The target is a ferredoxin, a small iron–sulfur protein that carries electrons. The site considered here spans helical residues, a strand and neighbouring loops.

Target sequence: MAHQFKIVINKNKCTGCGSCVALCDNFEIGEDGKSRVKVEEVEGADCNQIAAESCPMGAIAIKRVRS

The starting binder is a nanobody: QVQLVESGGGLVQAGGSLRLSCAVSGRTDSIVTEGWFRQAPGKEREFVATIAVRYGLELYADSVKGRFTISRDTAKNMVFLQMNSLKIEDTALYYCAVLKAITDEDGDYYGLEAYWGQGTQVTVSS

Structure prediction before any mutation:
């Protein structure tokens, strides 16, 4: 199956506030105290979209994977 | 074009309260987050409180949790910040901001672009 979306974290914008972890289980706080993505390529954006729109620093981007 | 006008700043004694207001005009469907940021002299601008408008989700910086409350009056296009139990370290220039979603026609990129007001000064004295 082809993946449809890639989830990207801009570490320079991320402050480690934890909102993404609370909203979507695809995110976790890494050793640097900032968000990181567990599964980077997914078929549906699902809760990743909610996390991206709710990030106060705009650190989460979602890109469509082209075939 | 979106315009943001803050008001309500001023000088207040520690332990006191202030209510900031922001009038938002030129609203578009691409606005996904509205909120407040602040910048103290010599420091970087930091997130204070935001609302994710599609979900009604309120987020607060750890330093203001339990003391500050964000709210909206959507009929009047207003965003508010109620600041209680103010501390000297809350002294800063407070900005109203909106974040607009950015995608191309194919949806290949999702990001947010911030638009700021001119700021309103809050000064807390002991």
């Amino acid at each position: 199956m082809a993946h449809q979306f890639k989830i990207v974290i801009n570490k320079n914008k991320c402050t480690g506030c934890g909102s993404c972890v609370a909203l979507c289980d695809n995110f976790e706080i890494g050793e640097d105290g900032k968000s990181r993505v567990k599964v980077e390529e997914v078929e549906g954006a699902d809760c990743n979209q909610i996390a991206a729109e709710s990030c106060p620093m705009g650190a989460i981007a979602i890109k469509r994977v082209r075939s | 074009q979106v315009q943001l006008v803050e008001s309500g700043g001023g000088l207040v004694q520690a332990g006191g309260s202030l209510r900031l207001s922001c009038a938002v005009s030129g609203r578009t469907d691409s606005i996904v987050t509205e909120g407040w940021f602040r910048q103290a002299p010599g420091k970087e601008r930091e997130f204070v409180a935001t609302i994710a408008v599609r979900y009604g989700l309120e987020l607060y910086a750890d330093s203001v949790k339990g003391r500050f409350t964000i709210s909206r009056d959507t009929a009047k296009n207003m965003v508010f910040l109620q600041m209680n139990s103010l501390k000297i370290e809350d002294t800063a220039l407070y900005y109203c901001a909106v974040l607009k979603a950015i995608t191309d026609e194919d949806g290949d990129y999702y990001g947010l672009e911030a638009y700021w007001g001119q700021g309103t000064q809050v000064t807390v004295s002991s």

Every structure and binding effect described here is a computed prediction, not a measurement. Numbering runs sequentially along each chain, without an antibody scheme, and CDR1 to CDR3 are the nanobody's variable loops. Each candidate alters the working design, meaning the best binder so far, and is compared with it. Changed residues always belong to the binder.

## Candidate 1

Aspartate goes in place of Tyr55 in CDR2, with leucine in place of Asp106 and alanine in place of Gly107 in CDR3. Tyr55 rests against target Ile50 and hydrogen-bonds to Glu53. Asp106 has a backbone hydrogen bond to target Arg64 and a salt bridge with Arg66, while Gly107 has no steady partner. How does this look for binding?

Result: Poor; predicted binding deteriorates, and no reliable pose emerges. Losing the ring and the charge pair may both matter, but their effects cannot be separated.

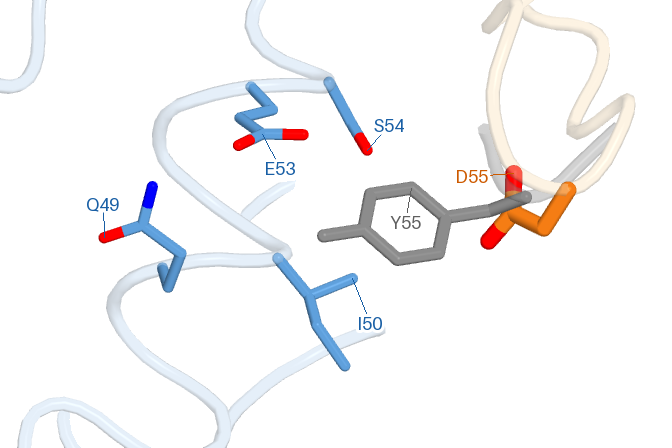
Aspartate (new, orange) in place of Tyr55 (old, gray), overlaid on the earlier pose near target Ile50 and Glu53 (blue). In every panel, a dashed line is a polar contact in that particular model; the text follows the consensus of the predictions, so the two can differ.

## Candidate 2

Tyr109 in CDR3 lies against target Ala61. Would tryptophan in place of Tyr109 make a stronger or a weaker binder?

Result: Neither; the predictions seem about equivalent, so tyrosine stays. The larger ring reaches target Val8 and Lys63 as well as Ala61, but the wider contact brings no evident advantage.

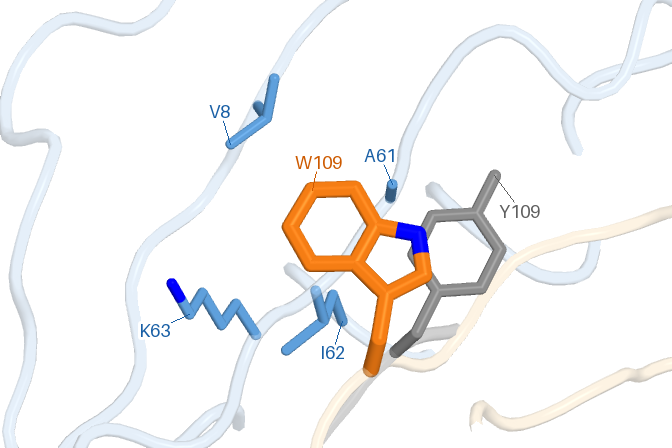
Tryptophan in place of Tyr109, with target Val8, Ala61 and Lys63.

## Candidate 3

Leu112 in CDR3 sits against target Gly58. Is tyrosine in place of Leu112 a neutral change for binding?

Result: Yes, it is predicted to be roughly neutral and is not kept. Tyr112 meets target Ala52, Gly58 and Ile60, and its backbone hydrogen-bonds to Lys13. This design apparently has room for the ring but gains little from it.

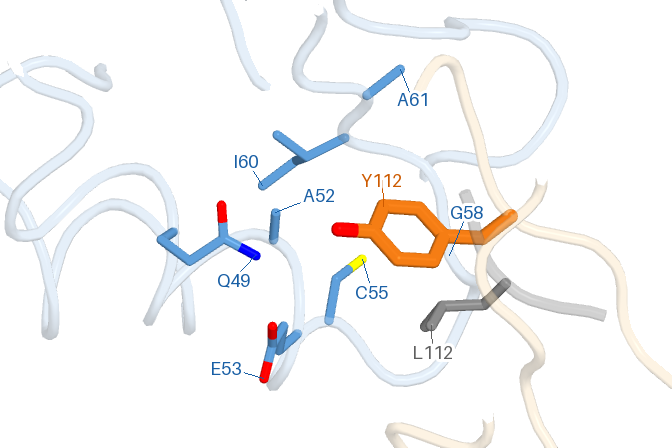
Tyrosine in place of Leu112, with target Ala52, Gly58 and Ile60.

## Candidate 4

Histidine goes in place of both Tyr55 and Leu57 in CDR2, and threonine in place of Asp106. On the target, Tyr55 contacts Ile50 and Glu53, Leu57 contacts Leu23, and Asp106 engages Arg64 and Arg66. What does this do to the strength of the complex?

Result: It weakens the modelled complex and leaves the pose uncertain. Polar histidines may suit the greasy Ile50 and Leu23 poorly, though the missing acid could also contribute.

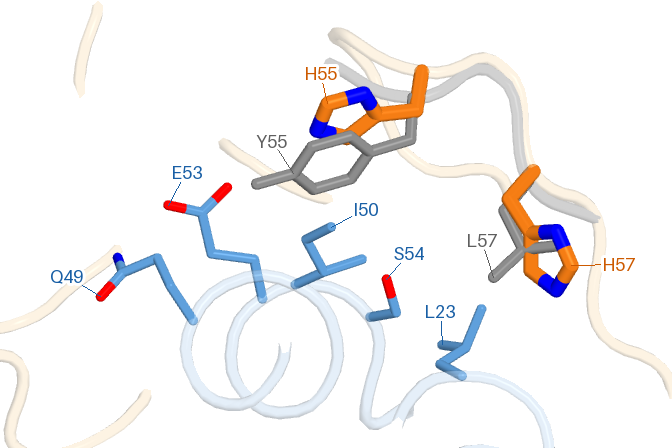
Histidines in place of Tyr55 and Leu57, overlaid on the earlier pose near target Leu23, Ile50 and Glu53.

## Candidate 5

CDR2 takes histidine in place of Arg54, leucine in place of Tyr55 and valine in place of Leu59. Arg54 forms a salt bridge with target Glu53, Tyr55 covers target Ile50 and Glu53, and Leu59 meets target Ser19 and Ser54. Does the binder become less sticky?

Result: Yes, it is predicted to be less sticky, with no dependable placement. Removing both a positive charge and a hydroxyl beside Glu53 is a plausible cause.

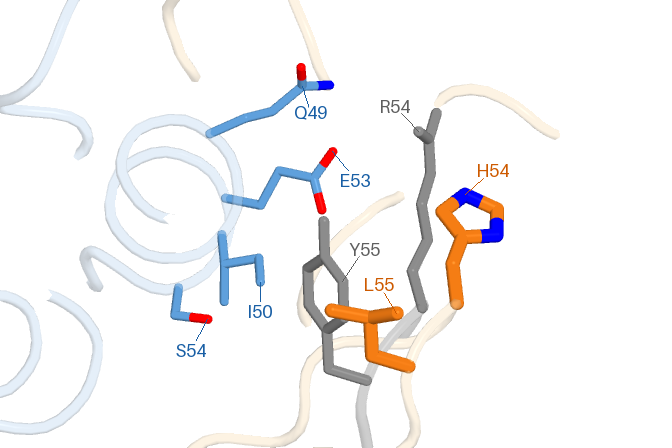
Leucine in place of Tyr55 and histidine in place of Arg54, with target Ile50 and Glu53.

## Candidate 6

Leu57 leans on target Leu23, a helix residue. What is isoleucine in place of Leu57 likely to do to binding?

Result: Likely enhance it, according to the prediction, and Ile57 enters the working design. It still touches Leu23. Binder Tyr109 gains a hydrogen bond to the backbone of target Ala52, while Tyr55 loses its hydrogen bond to target Glu53 and Asp108 its salt bridge with target Arg66. The different branching may seat the loop better, but these mixed contacts do not settle the reason.

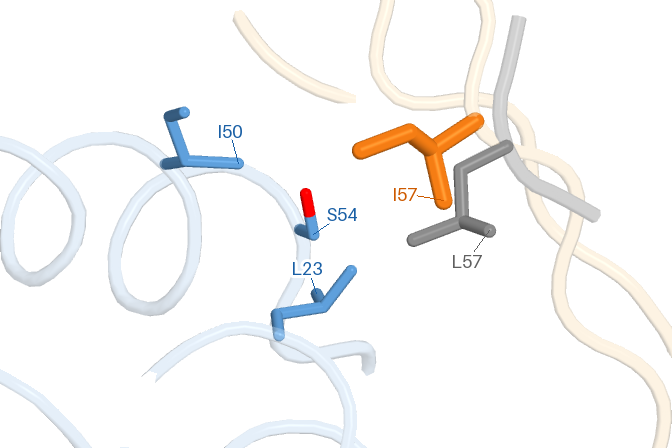
Isoleucine in place of Leu57, with target Leu23, Ile50 and Ser54.

## Candidate 7

CDR3 takes glutamate in place of Asp106, tryptophan in place of Tyr109 and glutamate in place of Tyr110. In the working design, Asp106 now lacks a steady partner, Tyr109 contacts target Ala52, Ala61 and Ile62, and Tyr110 rests on target Lys63. How does this look for binding?

Result: Very promising: predicted binding improves greatly, and all three changes are carried forward. Glu106 touches target Arg66 and bonds through its backbone to Arg64. Trp109 lies across target Ala52, Glu53, Ala61 and Ile62, keeps the backbone pairing with Ile62 and hydrogen-bonds to the backbone of Ile60.

Glu110 forms a salt bridge with target Lys63, as does binder Asp104. Binder Asp108 and Tyr55 regain their lost bonds. Acids facing a basic stretch, beside a broad ring spanning helix and strand, probably explain the joint gain.

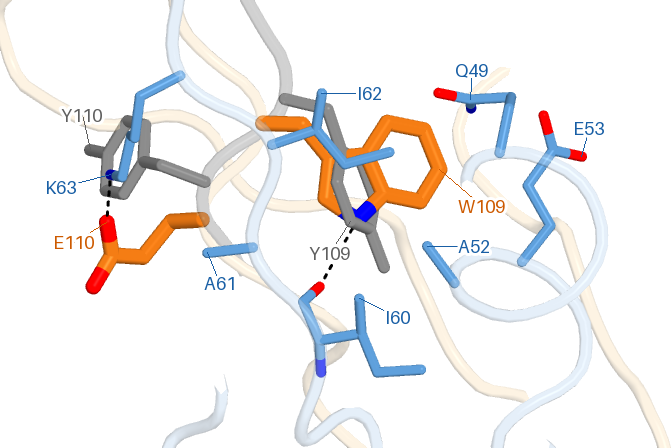
Tryptophan in place of Tyr109 and glutamate in place of Tyr110, with target Ala52, Ile60, Ile62 and Lys63.

## Candidate 8

CDR3 takes glycine in place of Leu99, tyrosine in place of Glu105 and arginine in place of Leu112. Leu99 touches target Pro56, and Glu105 has no regular contact. Leu112 rests on target Gly58, with backbone hydrogen bonds to it and Lys13. What happens to the strength of the complex?

Result: Its computed strength falls sharply. Neither Gly99 nor Tyr105 holds a contact, and Arg112 bonds to the backbone of target Cys55 and Pro56. Removing both leucines probably deprives this loop of nonpolar cover.

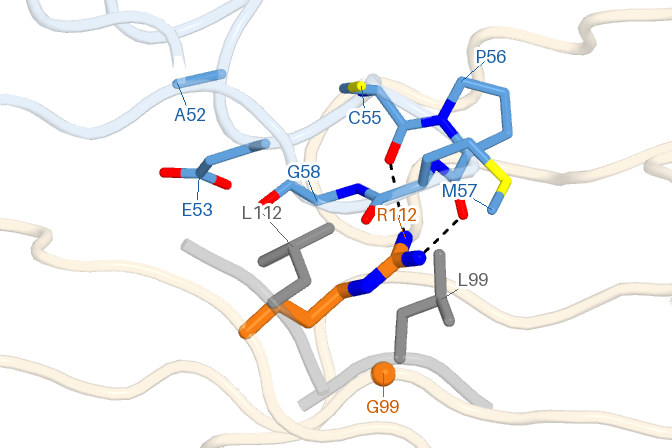
Arginine in place of Leu112 and glycine in place of Leu99, with target Cys55, Pro56 and Gly58.

## Candidate 9

Leu112 engages target Gly58 and Lys13. Would arginine in place of Leu112, on its own, make a stronger or a weaker binder?

Result: Much weaker, the prediction suggests. Arg112 hydrogen-bonds to the backbone of target Ala52, Glu53 and Cys55, but binder Trp109 loses its bond to target Ile60, and Tyr55 its bond to target Glu53. The new bonds may not repay the cost of burying a charge and disturbing neighbours.

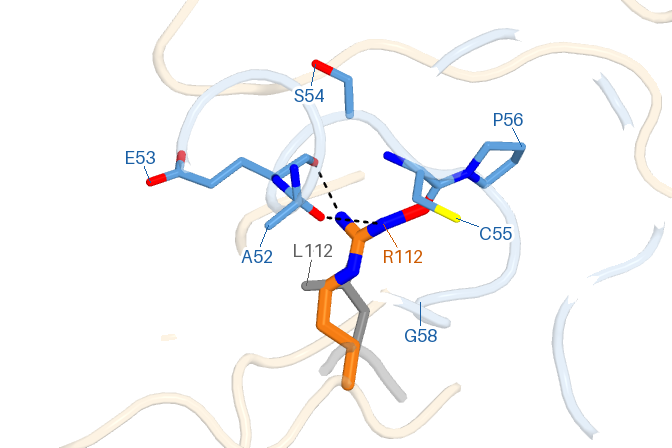
Arginine in place of Leu112, with target Ala52, Glu53 and Cys55.

## Candidate 10

Asp108 in CDR3 touches target Lys63, forms salt bridges with Arg64 and Arg66, and bonds to the Arg64 backbone. Is valine in place of Asp108 neutral for binding?

Result: No, it is predicted to be highly detrimental. Valine touches target Phe5 and Arg64 but cannot pair with a charge. Binder Asp104 and Glu106 also lose bonds, suggesting that Asp108 anchors this acidic segment.

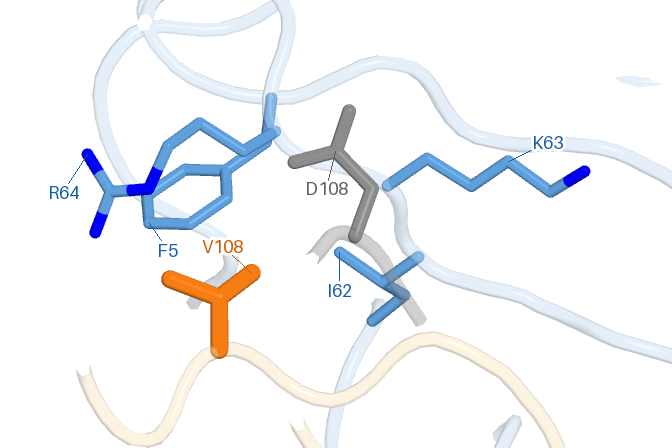
Valine in place of Asp108, with the old binder overlaid on the new pose near target Phe5 and Arg64.

## Candidate 11

Glu58 in CDR2 makes no lasting contact with the target. With threonine in place of Glu58, does the binder become less sticky?

Result: No, it is modelled as about equally sticky, and Glu58 stays. Threonine also finds no partner, which probably explains the indifference.

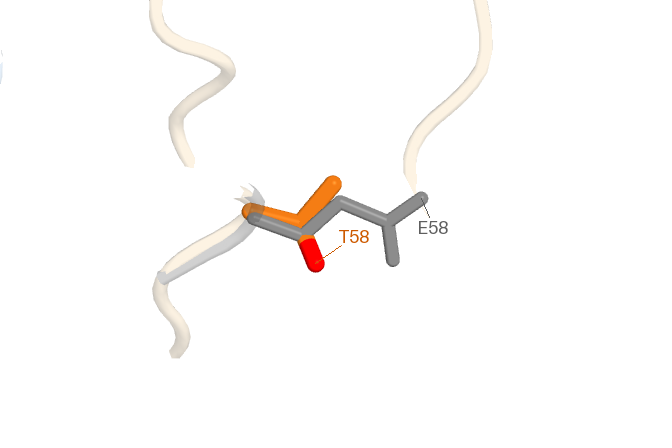
Threonine in place of Glu58, with no target residue near enough to draw.

## Candidate 12

CDR3 takes valine in place of Thr103, aspartate in place of Glu106 and asparagine in place of Leu112. Thr103 has no steady partner, Glu106 meets target Arg64 and Arg66, and Leu112 meets target Lys13 and Gly58. What is this likely to do to binding?

Result: It is expected to diminish it. Val103 remains unengaged, the shorter Asp106 only grazes Arg66, and Asn112 bonds to the backbone of target Cys55 and Gly58. Reduced reach at 106 or added polarity at 112 could be responsible.

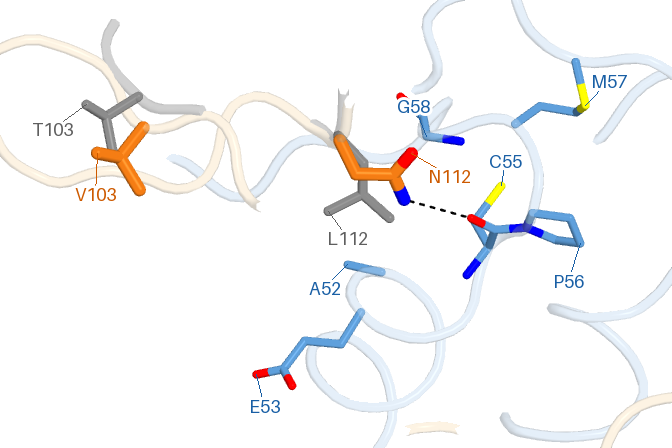
Asparagine in place of Leu112 and valine in place of Thr103, with target Cys55 and Gly58.

## Candidate 13

Trp109 covers target Ala52, Glu53, Ala61 and Ile62 and bonds to the Ile60 backbone. How does tyrosine in place of Trp109 look for binding?

Result: Very poor; predicted binding deteriorates greatly. Tyrosine retains target Ala52 and Ile62 but gives up Glu53, Ile60 and Ala61. Since the two rings perform alike in candidate 2, tryptophan's advantage seems to depend on the other adopted changes, which may position it differently.

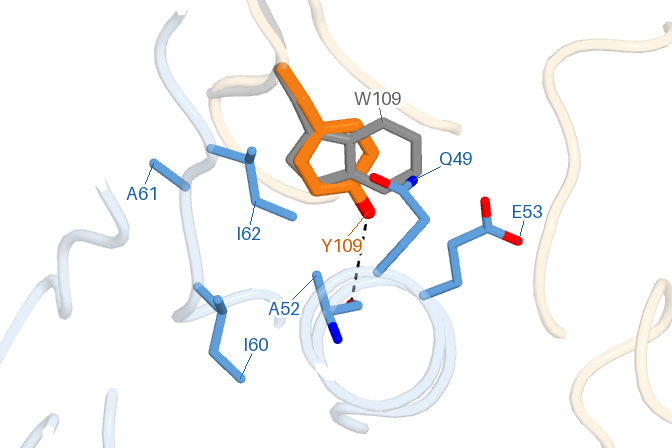
Tyrosine in place of Trp109, with target Ala52, Ile60, Ala61 and Ile62.

## Candidate 14

Serine goes in place of both Thr50 in CDR2 and Asp108, and phenylalanine in place of Glu110. Thr50 brushes target Ser54 and Pro56, Asp108 pairs with target Arg64 and Arg66, and Glu110 with target Lys63. What does this do to the strength of the complex?

Result: It greatly weakens the predicted complex. Ser50 remains marginal, Ser108 makes only a backbone pairing with Arg64, and Phe110 contacts target Ala52 and Ile62. Lost charge pairing is the likeliest reason, consistent with candidate 10.

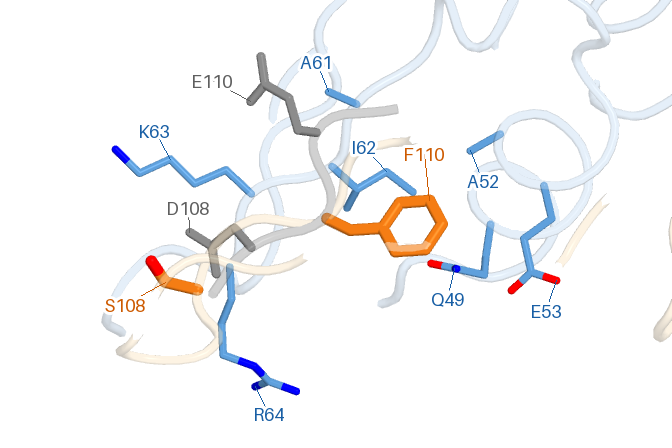
Serine in place of Asp108 and phenylalanine in place of Glu110, with target Ile62, Lys63 and Arg64.

## Candidate 15

Tyrosine goes in place of Arg54, glutamine in place of Gly107 and histidine in place of Leu112. Arg54 pairs with target Glu53, Gly107 skims target Arg64, and Leu112 engages target Lys13 and Gly58. Would this binder be stronger or weaker?

Result: Far weaker, it seems from the prediction. Tyr54 and Gln107 find no stable partners, while His112 bonds to the backbone of target Cys55 and Gly58. Binder Val32 and Tyr55 also lose interactions with Glu53. The missing salt bridge and the polar ring at 112 may share the blame.

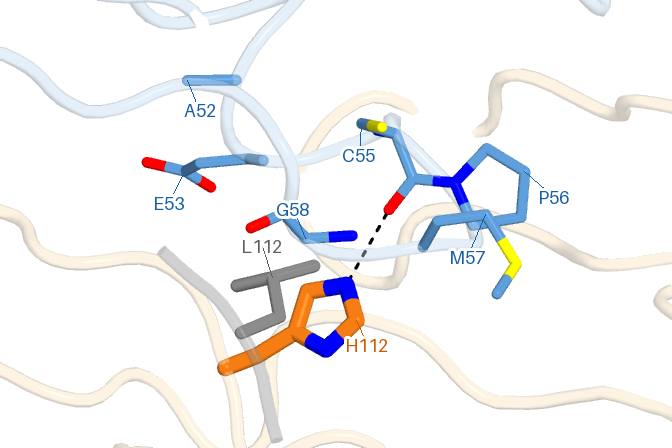
Histidine in place of Leu112, with target Cys55, Met57 and Gly58.

## Candidate 16

Leu99 presses against target Pro56. Is phenylalanine in place of Leu99 a neutral change?

Result: No, it is computed to be very detrimental to binding. Although larger, phenylalanine hardly meets Pro56, and binder Leu59, Trp109 and Leu112 each lose an interaction. Shape appears to matter here as well as hydrophobicity.

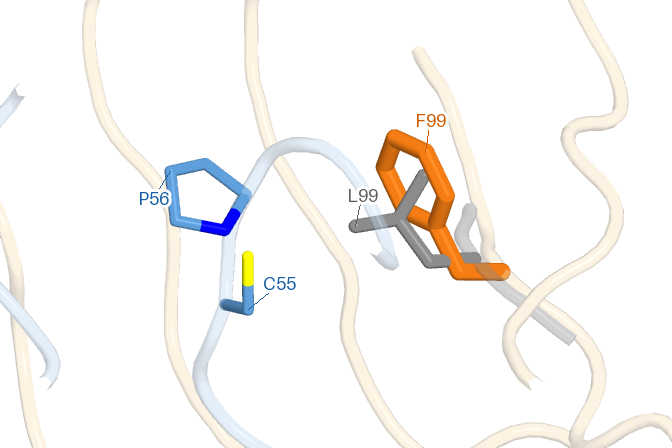
Phenylalanine in place of Leu99, with target Cys55 and Pro56.

## Candidate 17

The binder takes histidine in place of Thr50, leucine in place of its own Ala52 and serine in place of Asp104. Thr50 grazes target Ser54 and Pro56, Ala52 touches target Ser54, and Asp104 pairs with target Lys63. Does the binder become less sticky?

Result: No, predicted stickiness is about equal, and the working design stands. His50 bonds to the backbone of target Ser54 and rests on Pro56, while Leu52 meets target Glu53 and Ser54. Ser104 is unengaged, and binder Thr33 and Tyr55 lose hydrogen bonds to Glu53. Gains and losses may cancel.

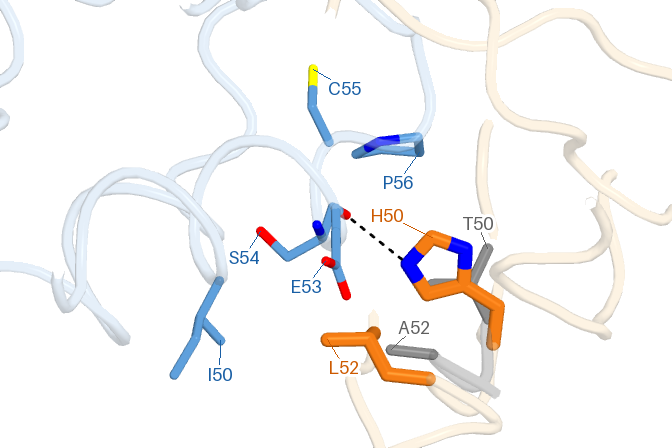
Leucine in place of binder Ala52 and histidine in place of Thr50, with target Glu53, Ser54 and Pro56.

## Candidate 18

Gly111 in CDR3 lightly touches target Gly58 and Ile60. What is leucine in place of Gly111 likely to do to binding?

Result: Likely diminish it greatly, by the prediction. Leu111 merely brushes target Ala61. Binder Trp109 picks up target Val8 and Lys63, while binder Tyr55, Leu99 and Asp104 lose interactions. Glycine's small size or backbone freedom probably lets the loop sit closely.

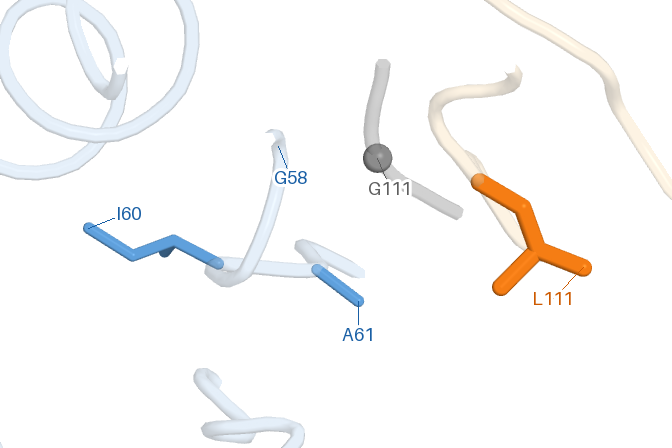
Leucine in place of Gly111, with target Gly58, Ile60 and Ala61.

## What this target wants

The best design overall is candidate 7: QVQLVESGGGLVQAGGSLRLSCAVSGRTDSIVTEGWFRQAPGKEREFVATIAVRYGIELYADSVKGRFTISRDTAKNMVFLQMNSLKIEDTALYYCAVLKAITDEEGDWEGLEAYWGQGTQVTVSS

It carries isoleucine in place of Leu57, glutamate in place of Asp106, tryptophan in place of Tyr109 and glutamate in place of Tyr110. Its predicted binding is far better than that of the starting design, with moderate confidence in the modelled interface.

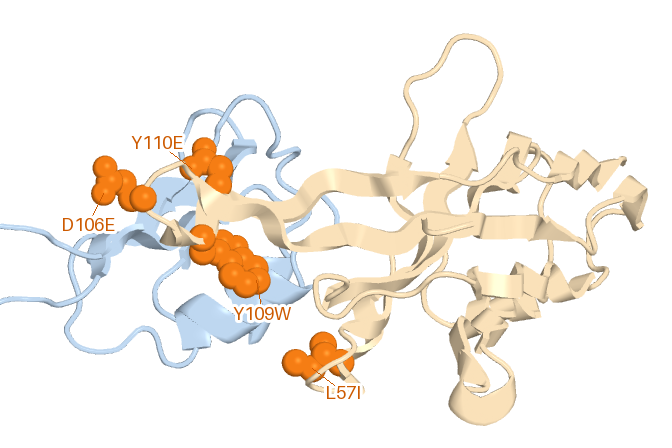
The final complex, with the target pale blue, the binder pale orange and the changed side chains as orange spheres.

The predictions favor an acidic CDR3 facing target Lys63, Arg64 and Arg66. Binder Asp108 has the clearest individual support, Glu106 and Glu110 are tested only in combinations, and Asp104 appears replaceable in at least one setting. Alongside these acids, they favor tryptophan at 109 between the target's helix and strand, glycine at 111, and leucines at 99 and 112 against target Pro56 and Gly58. In CDR2 they favor isoleucine at 57 against target Leu23 and, on evidence from combined changes, keeping Arg54 and Tyr55 around target Glu53.

They argue against stripping the acid from binder position 108, placing phenylalanine at 99 or adding bulk at 111. Arginine at 112 fares badly, and asparagine and histidine there are suspect, although tyrosine is tolerated in the starting design. New contacts alone do not ensure better predicted binding, especially when existing ones are lost in exchange.